A Minibinder for a Polaribacter Sensor and Regulator

The surface we are looking at is a mostly helical patch where acidic side chains lie among hydrophobic ones, with a loop at one edge. It belongs to a two-component hybrid sensor and regulator from Polaribacter, of which our target may be a single domain. The binder was a helical miniprotein of 69 residues.

The target sequence: MQKMFKILVVEDTLVIREELTDILSLEGYQVFEADNGNIGFDVALKEAPNLIISDILMPELDGFGMYKKLQTHNKTRIIPLIFLSAKAETEDITTGLNLGAKNYLTKPININILLNTIKTEEY

The starting binder: QRSREEALERIRALAREAERIVRVRRSDPLYRAFRKYLERAEKNPDDEQALLILEYLVERLRERAAEEQ

Here is the predicted structure of the unmutated complex.
């Protein structure tokens, strides 16, 4: 079946979450949103997205904590995840990749890099 | 500050290009997003993310115009 590709955006900053949703919706993706890692985990279980794009620093449960939690559940551990990070956070890049994240993108987000990275996950 | 003036010139150029491309479909989600980020970039030319999004939206408008011909 050729169902719409589902993307979950987990980002606590409303403006950034809107930017991502605007771009991804215009590209034809079905977008789900969460503003922290706990909600992100619940939405991932409920909606079974094909990809998660998550900020690292968030209140409640951060991106790393959410990813670790996702990996403990058979339904969600297979979902690829891309982390968003502030440019100067080299330690966060290393940590995310060591956890098995698919890729990492810096803010401000280069739109072409974002979309090309997502396209590698659509097959 | 110097980069602020450069940002303003680029924003104005993008706006003019988009106006040349767009046939009037004001309800089009692509056009509405373009208007949203144009206004945001004009209000704060130092907003690098808005400029990146605006550049992307103009390219998408260009592509749509080519498809409709």
């Amino acid at each position: 079946m050729q169902k719409m590709f589902k993307i979950l955006v987990v980002e606590d900053t409303l403006v950034i979450r809107e930017e991502l949703t605007d771009i991804l919706s215009l590209e034809g993706y079905q977008v789900f949103e969460a503003d922290n890692g706990n909600i992100g985990f619940d939405v991932a279980l409920k909606e079974a997205p094909n990809l998660i794009i998550s900020d690292i620093l968030m209140p409640e449960l951060d991106g790393f904590g959410m990813y670790k939690k996702l990996q403990t559940h058979n339904k969600t551990r297979i979902i690829p995840l891309i982390f968003l990070s502030a440019k100067a956070e080299t330690e966060d890049i290393t940590t995310g990749l060591n956890l098995g994240a698919k890729n990492y993108l810096t803010k401000p987000i280069n739109i072409n890099i974002l979309l090309n990275t997502i396209k590698t996950e659509e097959y | 500050q110097r980069s602020r003036e450069e940002a303003l010139e680029r924003i104005r150029a993008l706006a003019r290009e988009a106006e040349r491309i767009v046939r009037v479909r004001r309800s089009d989600p692509l056009y509405r997003a373009f208007r949203k980020y144009l206004e945001r970039a004009e209000k704060n030319p130092d907003d690098e993310q808005a400029l990146l999004i605006l550049e992307y939206l103009v390219e998408r408008l260009r592509e749509r115009a080519a498809e409709e011909q």

Every structure and outcome here was computed, and no affinity was measured. The binder's second helix lay against target Glu18, Glu19, Asp22 and Leu26, while its third reached from target Pro108 and Ile109 across Ile111, Ile23 and Leu115 to Glu27. At each step, a script made mutations in the parent, meaning the best binder so far.

We began with R40K/Y56W. Arg40 had packed against target Glu19 and formed a salt bridge with it, while Tyr56 lay on target Ile23, Ile111, Leu115 and Glu27, hydrogen-bonding to the last. The predicted verdict was an equivalent binder, so the parent stayed. Lysine kept the bridge, and tryptophan lost the hydrogen bond but added target Leu26. Preserving a positive charge and a large aromatic ring was apparently enough.

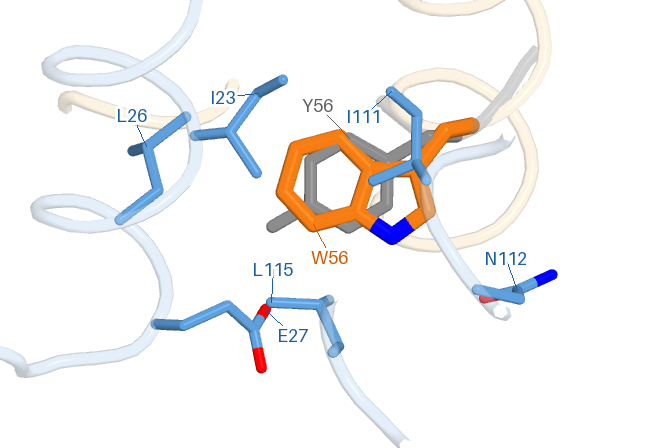
Y56W beside target Ile23, Leu26, Glu27, Ile111 and Leu115, with the old side chain gray, the new one orange and target residues blue. Here and below, any dashes link polar atoms that lie close in one sampled model; a bond that most other predictions lack is treated as absent in the text.

Next came R40E/L52G, replacing the arginine paired with target Glu19 and a third-helix leucine resting on target Pro108. This likely made the binder looser than the parent. Glu40 found no steady partner, and Gly52 only grazed target Ile111. The lost salt bridge could explain it, as could glycine, which offers no side chain and tends to destabilize helices.

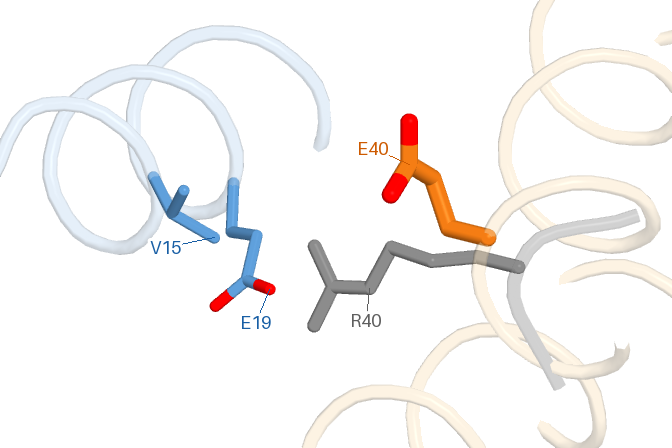
R40E with target Val15 and Glu19.

In E48K/L57V, the original Glu48 had leaned on target Pro108, and Leu57 had just brushed target Leu26. The predicted effect on binding was neutral, and the parent was retained. Val57 still brushed Leu26, but Lys48 made no lasting contact, and binder Gln49 and Leu52 also lost their packing on the target loop. That packing seemed to be fairly dispensable.

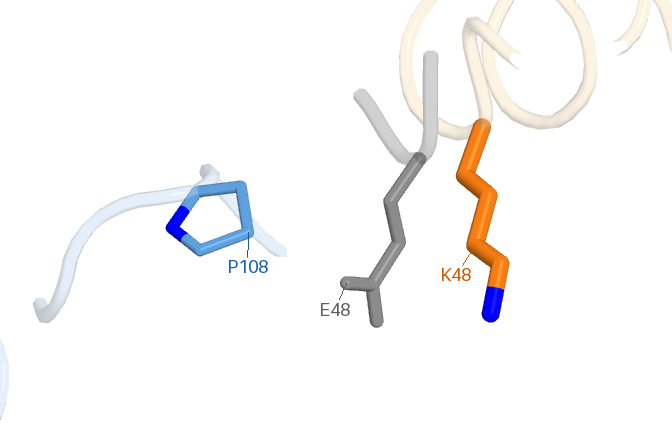
E48K with target Pro108.

I53V/R60K altered two third-helix residues: Ile53, which sat on target Glu19, Ile23 and Ile111, and Arg60, which formed a salt bridge with target Glu27. Against the parent, this variant was probably the weaker binder. Valine no longer reached Ile111, while lysine kept the bridge. The smaller hydrophobic side chain may have been the cost, although lysine could also be an imperfect substitute here.

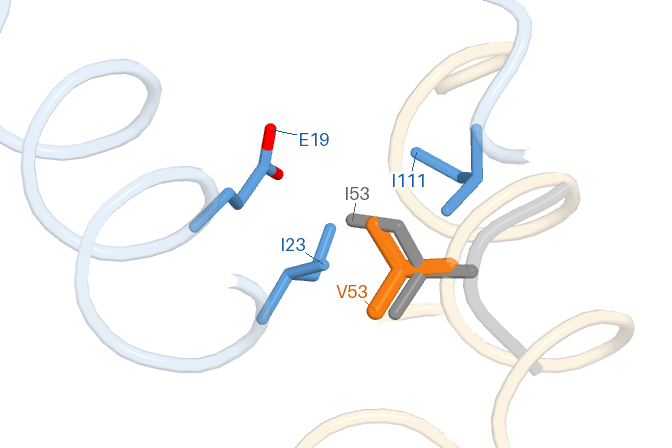
I53V among target Glu19, Ile23 and Ile111.

With R40T/Q49M, the step changed the partner of target Glu19 along with Gln49, which packed on target Pro108 and Ile109 and hydrogen-bonded to the Ile109 backbone. Predicted affinity fell sharply. Thr40 had no stable contact. Met49 spread onto target Glu19 and Ile111 but lacked the hydrogen bond, so extra packing apparently could not make up for the lost polar interactions.

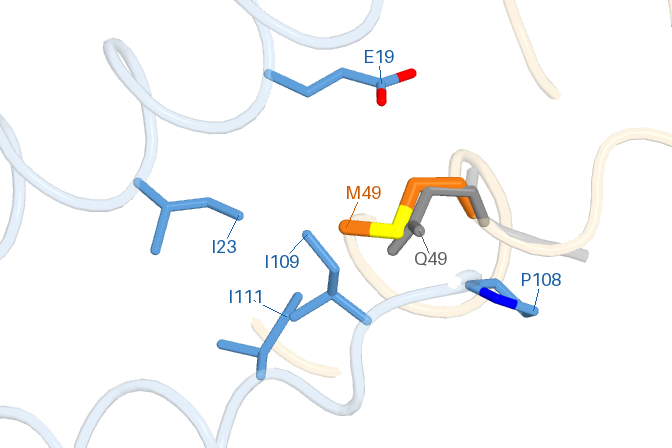
Q49M with target Glu19, Ile23, Pro108, Ile109 and Ile111.

L52I/R60A replaced the leucine on target Pro108 and the arginine paired with target Glu27. The resulting binder was modelled to engage less tightly than the parent. Ile52 shifted to target Ile111, Ala60 made no steady contact, and binder Tyr56 lost target Leu115. Leaving Glu27 without its positive partner was a plausible cause, though the branched isoleucine may have contributed.

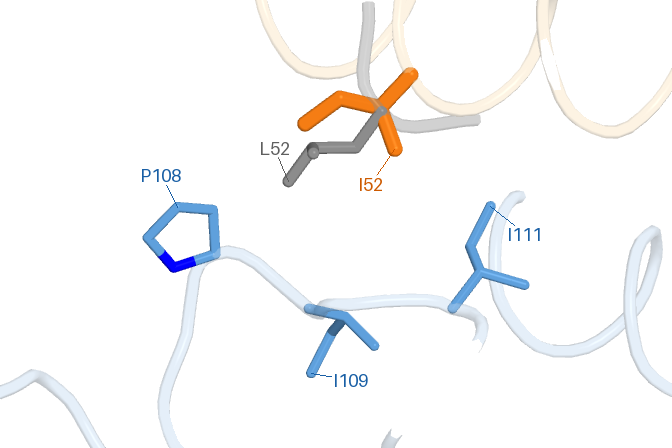
L52I with target Pro108, Ile109 and Ile111.

Then came L8E/A33L. Leu8, in the first helix, had no steady target contact, and Ala33, in the second, only skimmed target Leu26. The predicted verdict was an improved binder, and it became the parent. Glu8 remained off the interface, whereas Leu33 packed against target Asp22 and Leu26, although binder Ile53 lost target Ile23. Leucine probably filled space that alanine left open, but neither mutation was tested alone.

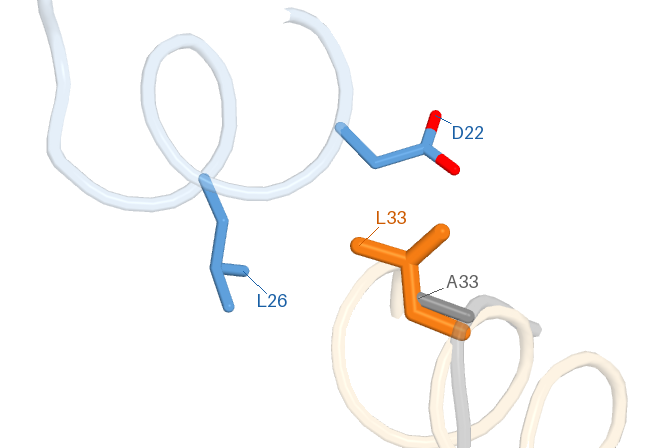
A33L with target Asp22 and Leu26.

R23G/R40K paired a binder loop arginine that had no regular target contact with the arginine bridging to target Glu19. It likely left the binder neither tighter nor looser, and the parent stood. Gly23 made no steady contact either, and Lys40 preserved the bridge. Charge seemed to matter more at position 40 than the exact side chain.

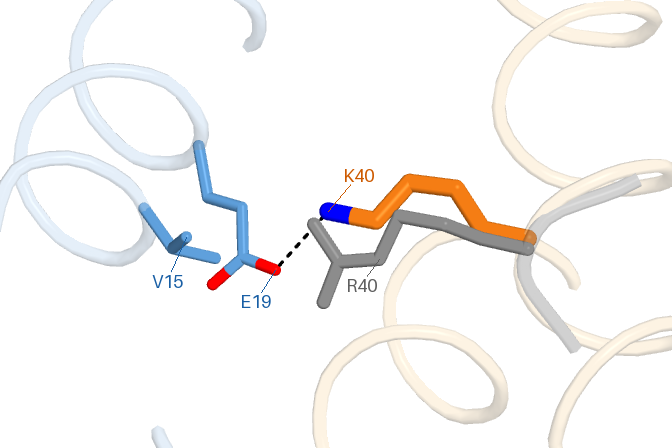
R40K with target Val15 and Glu19.

For K36E/L52R, the parent's Lys36 formed a salt bridge with target Asp22, and its Leu52 rested on target Pro108. The computed effect on binding was negative. Arg52 kept that packing and added a hydrogen bond to the Pro108 backbone, but Glu36 lost hold of the target. Reversing a charge beside this acidic helix may have outweighed the new bond.

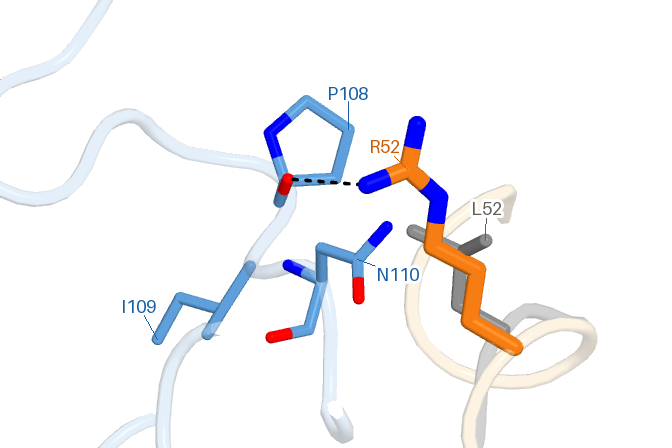
L52R with target Pro108, Ile109 and Asn110.

R40E/R60Y changed the arginines that paired with target Glu19 and Glu27. Compared with the parent, this was probably a far weaker binder. Glu40 now sat close to the like charge of Glu19, and Tyr60 packed on target Leu26. Both bridges were gone, and electrostatic repulsion likely added to the damage.

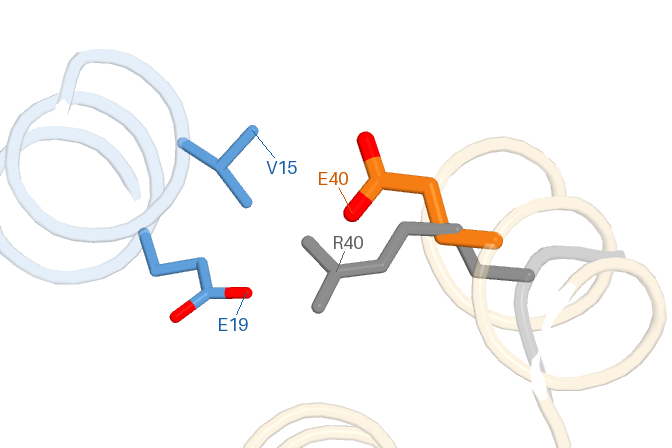
R40E near target Val15 and Glu19.

In Y37K/L57H, Tyr37 had covered target Glu19 and Asp22 and hydrogen-bonded to Asp22, while Leu57 lay at the fringe of target Leu26. Expected affinity moved downward. Lys37 formed a salt bridge with Asp22, but binder Lys36 lost its own, and His57 only grazed target Ile23 and Leu26. The lysine may simply have taken over its neighbor's job while giving up the ring's packing on Glu19.

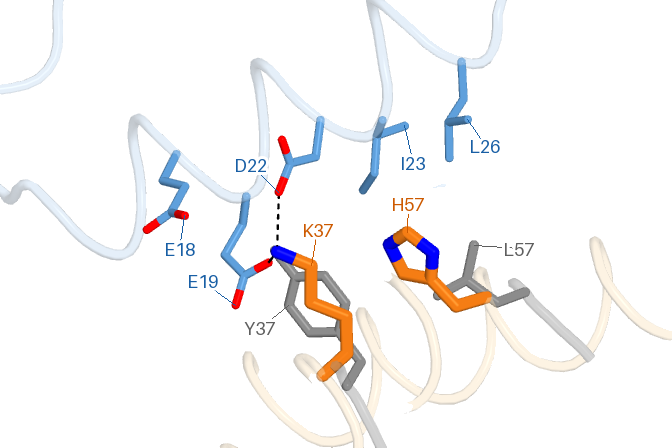
Y37K/L57H with target Glu18, Glu19, Asp22, Ile23 and Leu26.

L33R/Y56T replaced the leucine on target Asp22 and Leu26, and the tyrosine that lay on target Ile23, Ile111 and Leu115 and hydrogen-bonded to Glu27. This binder was predicted to engage far less tightly than the parent. It could not be placed with confidence, so there were no contacts to interpret. Losing hydrophobic packing on both helices was a reasonable guess.

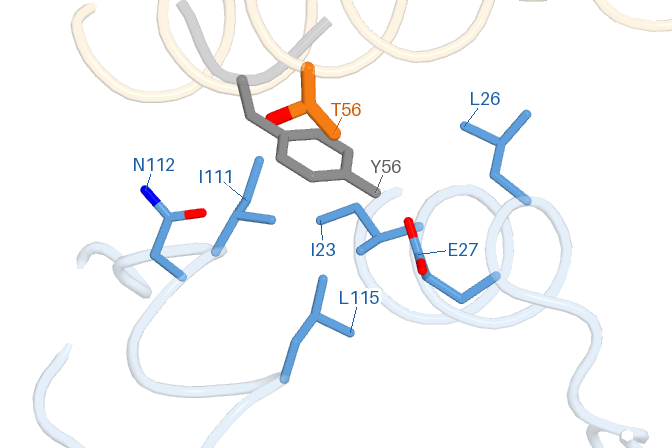
Y56T with target Ile23, Leu26, Glu27, Ile111 and Leu115.

Y56F/R60A addressed the partners of target Glu27, the hydrogen-bonding tyrosine and the bridging arginine. The computed verdict was a badly impaired binder, again without a reliable bound structure. Neither phenylalanine nor alanine can hydrogen-bond through its side chain. Since the tyrosine's bond had been expendable in the tryptophan variant, which kept Arg60, the trouble may have been abandoning Glu27 altogether.

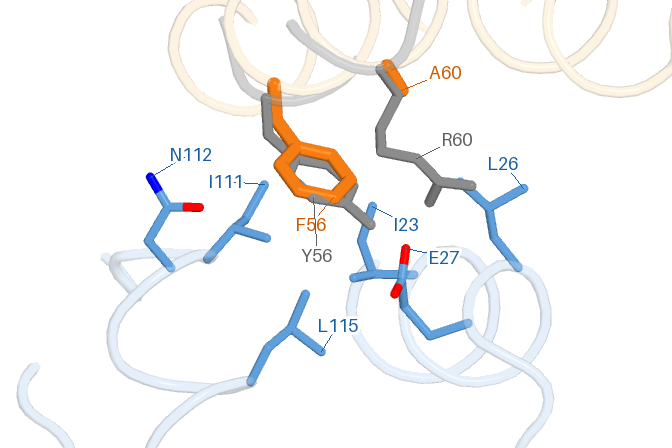
Y56F/R60A with target Ile23, Leu26, Glu27, Ile111 and Leu115.

Y37G/Y56R exchanged both interface tyrosines, one over target Glu19 and Asp22, the other over target Ile23, Ile111 and Leu115. It likely made the binder much looser. The modelled binder sat differently, with Gly37 just touching target Leu26 and Arg56 forming salt bridges to target Glu18 and Asp22. The rings had probably helped to fix the original orientation.

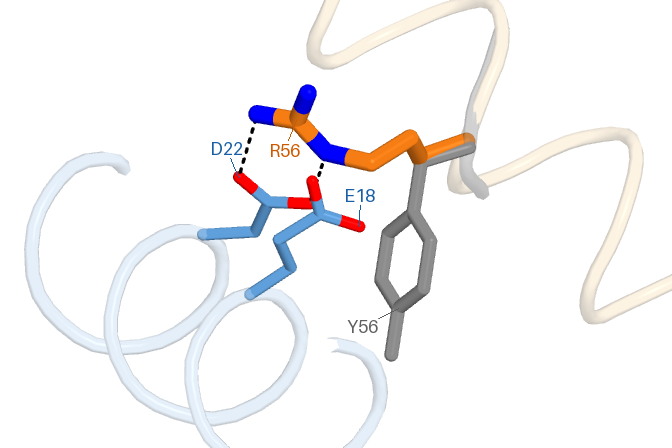
Y56R with target Glu18 and Asp22, the old binder overlaid on the new pose.

Before Q49Y/R60H, Gln49 packed on target Glu19, Pro108 and Ile109 and bonded to the Ile109 backbone, while Arg60 paired with target Glu27. The predicted effect was strongly negative. Tyr49 retained the glutamine's contacts, and His60 touched target Leu26 and hydrogen-bonded to Glu27. However, the salt bridge vanished, as did packing by binder Leu33, Glu48 and Leu52. A mostly uncharged histidine and a bulky tyrosine could each have disturbed the fit.

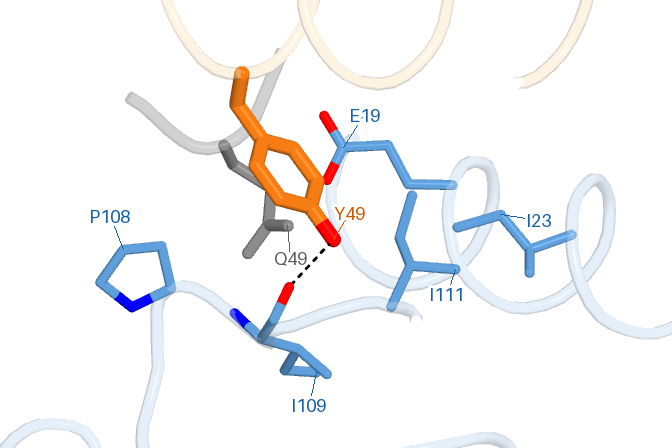
Q49Y with target Glu19, Ile23, Pro108, Ile109 and Ile111.

L33I/L52F changed the leucine on target Asp22 and Leu26 and the leucine on target Pro108. Set beside the parent, it was probably the weaker binder. Ile33 kept the same partners, and Phe52 extended to target Ile109 and Asn110. The contacts did not explain the decline, though isoleucine's lower preference for helices may have played a part.

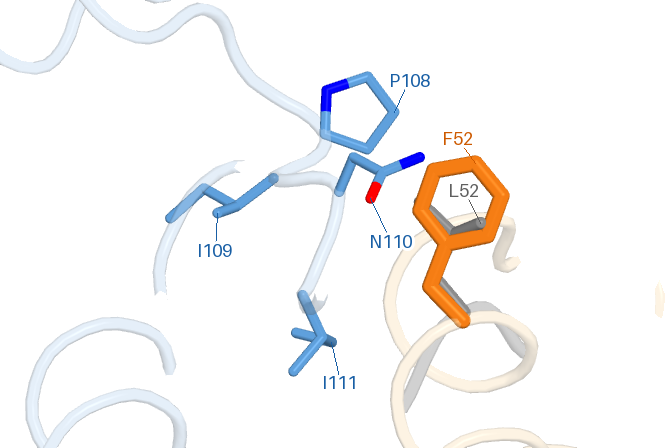
L52F with target Pro108, Ile109, Asn110 and Ile111.

I21V/F34Y involved Ile21 in the first helix and Phe34 in the second, neither in steady contact with the target. Predicted affinity moved upward, and this variant became the parent. The new residues also stayed off the interface, so contacts offered no explanation. One or both may have adjusted how the binder's own helices fitted together.

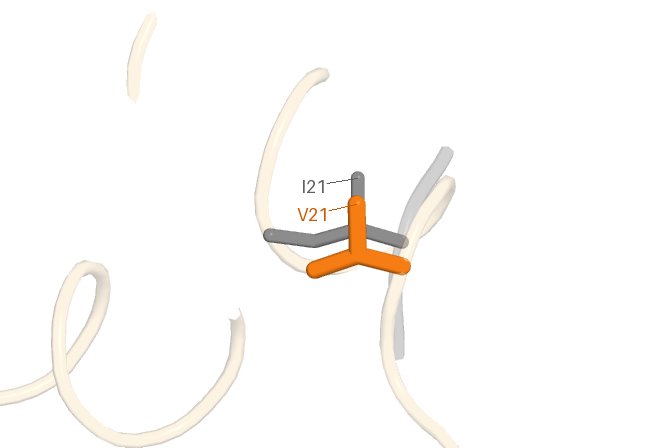
I21V, with no target residue near enough to draw.

A13E/R40K combined a first-helix alanine that had no lasting target contact with the arginine on target Glu19. The variant was expected to engage about as tightly as the parent, which was kept. Glu13 stayed off the interface and Lys40 again held the bridge, consistent with either positive residue serving there.

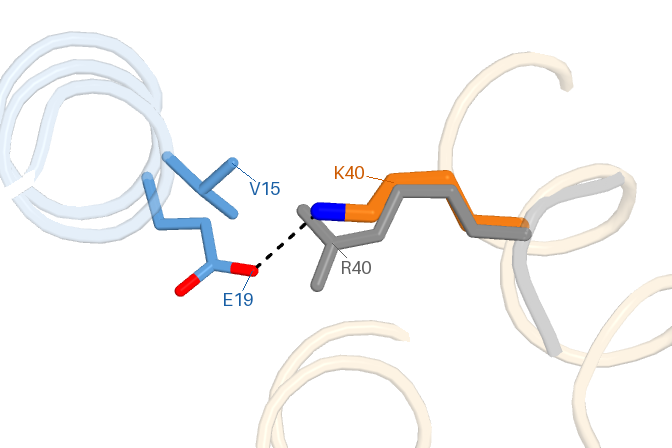
R40K beside target Val15 and Glu19.

The best design therefore carried L8E/I21V/A33L/F34Y. It was predicted to bind better than the starting binder, with a confidently modelled interface.

Its sequence: QRSREEAEERIRALAREAERVVRVRRSDPLYRLYRKYLERAEKNPDDEQALLILEYLVERLRERAAEEQ

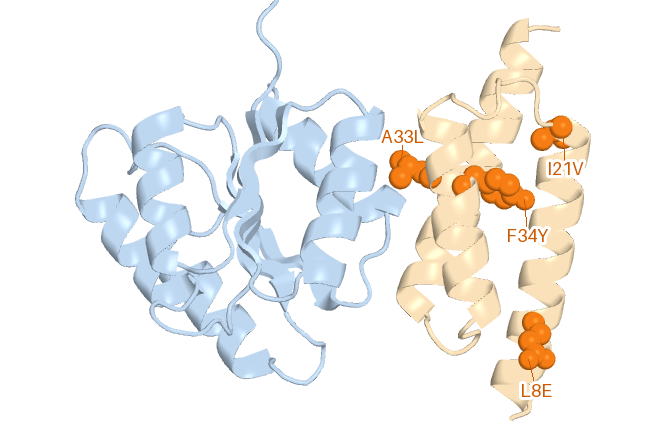
The whole final complex, with the target pale blue, the binder pale orange and side chains that differ from the start shown as orange spheres.

So what did this target want? Mutations always came in pairs, so the lessons for single positions remain inferences. The predictions favored positive binder side chains along the acidic helix: Lys36 for target Glu18 and Asp22, arginine or lysine at 40 for Glu19, and Arg60 for Glu27. Every variant that removed or reversed one of those charges fared worse, and even lysine at 60 appeared only in a design predicted to be weaker.

Among those charges, the predictions favored Tyr37 over target Glu19 and Asp22, Leu33 against Asp22 and Leu26, Ile53 reaching Ile111, and tyrosine or tryptophan at 56 over Ile23, Ile111 and Leu115. By the target loop they favored keeping Gln49, with its backbone hydrogen bond, and Leu52, whereas position 48 tolerated change. What they disfavored was acid facing acid, stripping away the aromatic rings, and giving up a salt bridge for extra contact elsewhere. They also suggested looking beyond the interface, where conservative changes within the binder improved predicted binding without touching the target.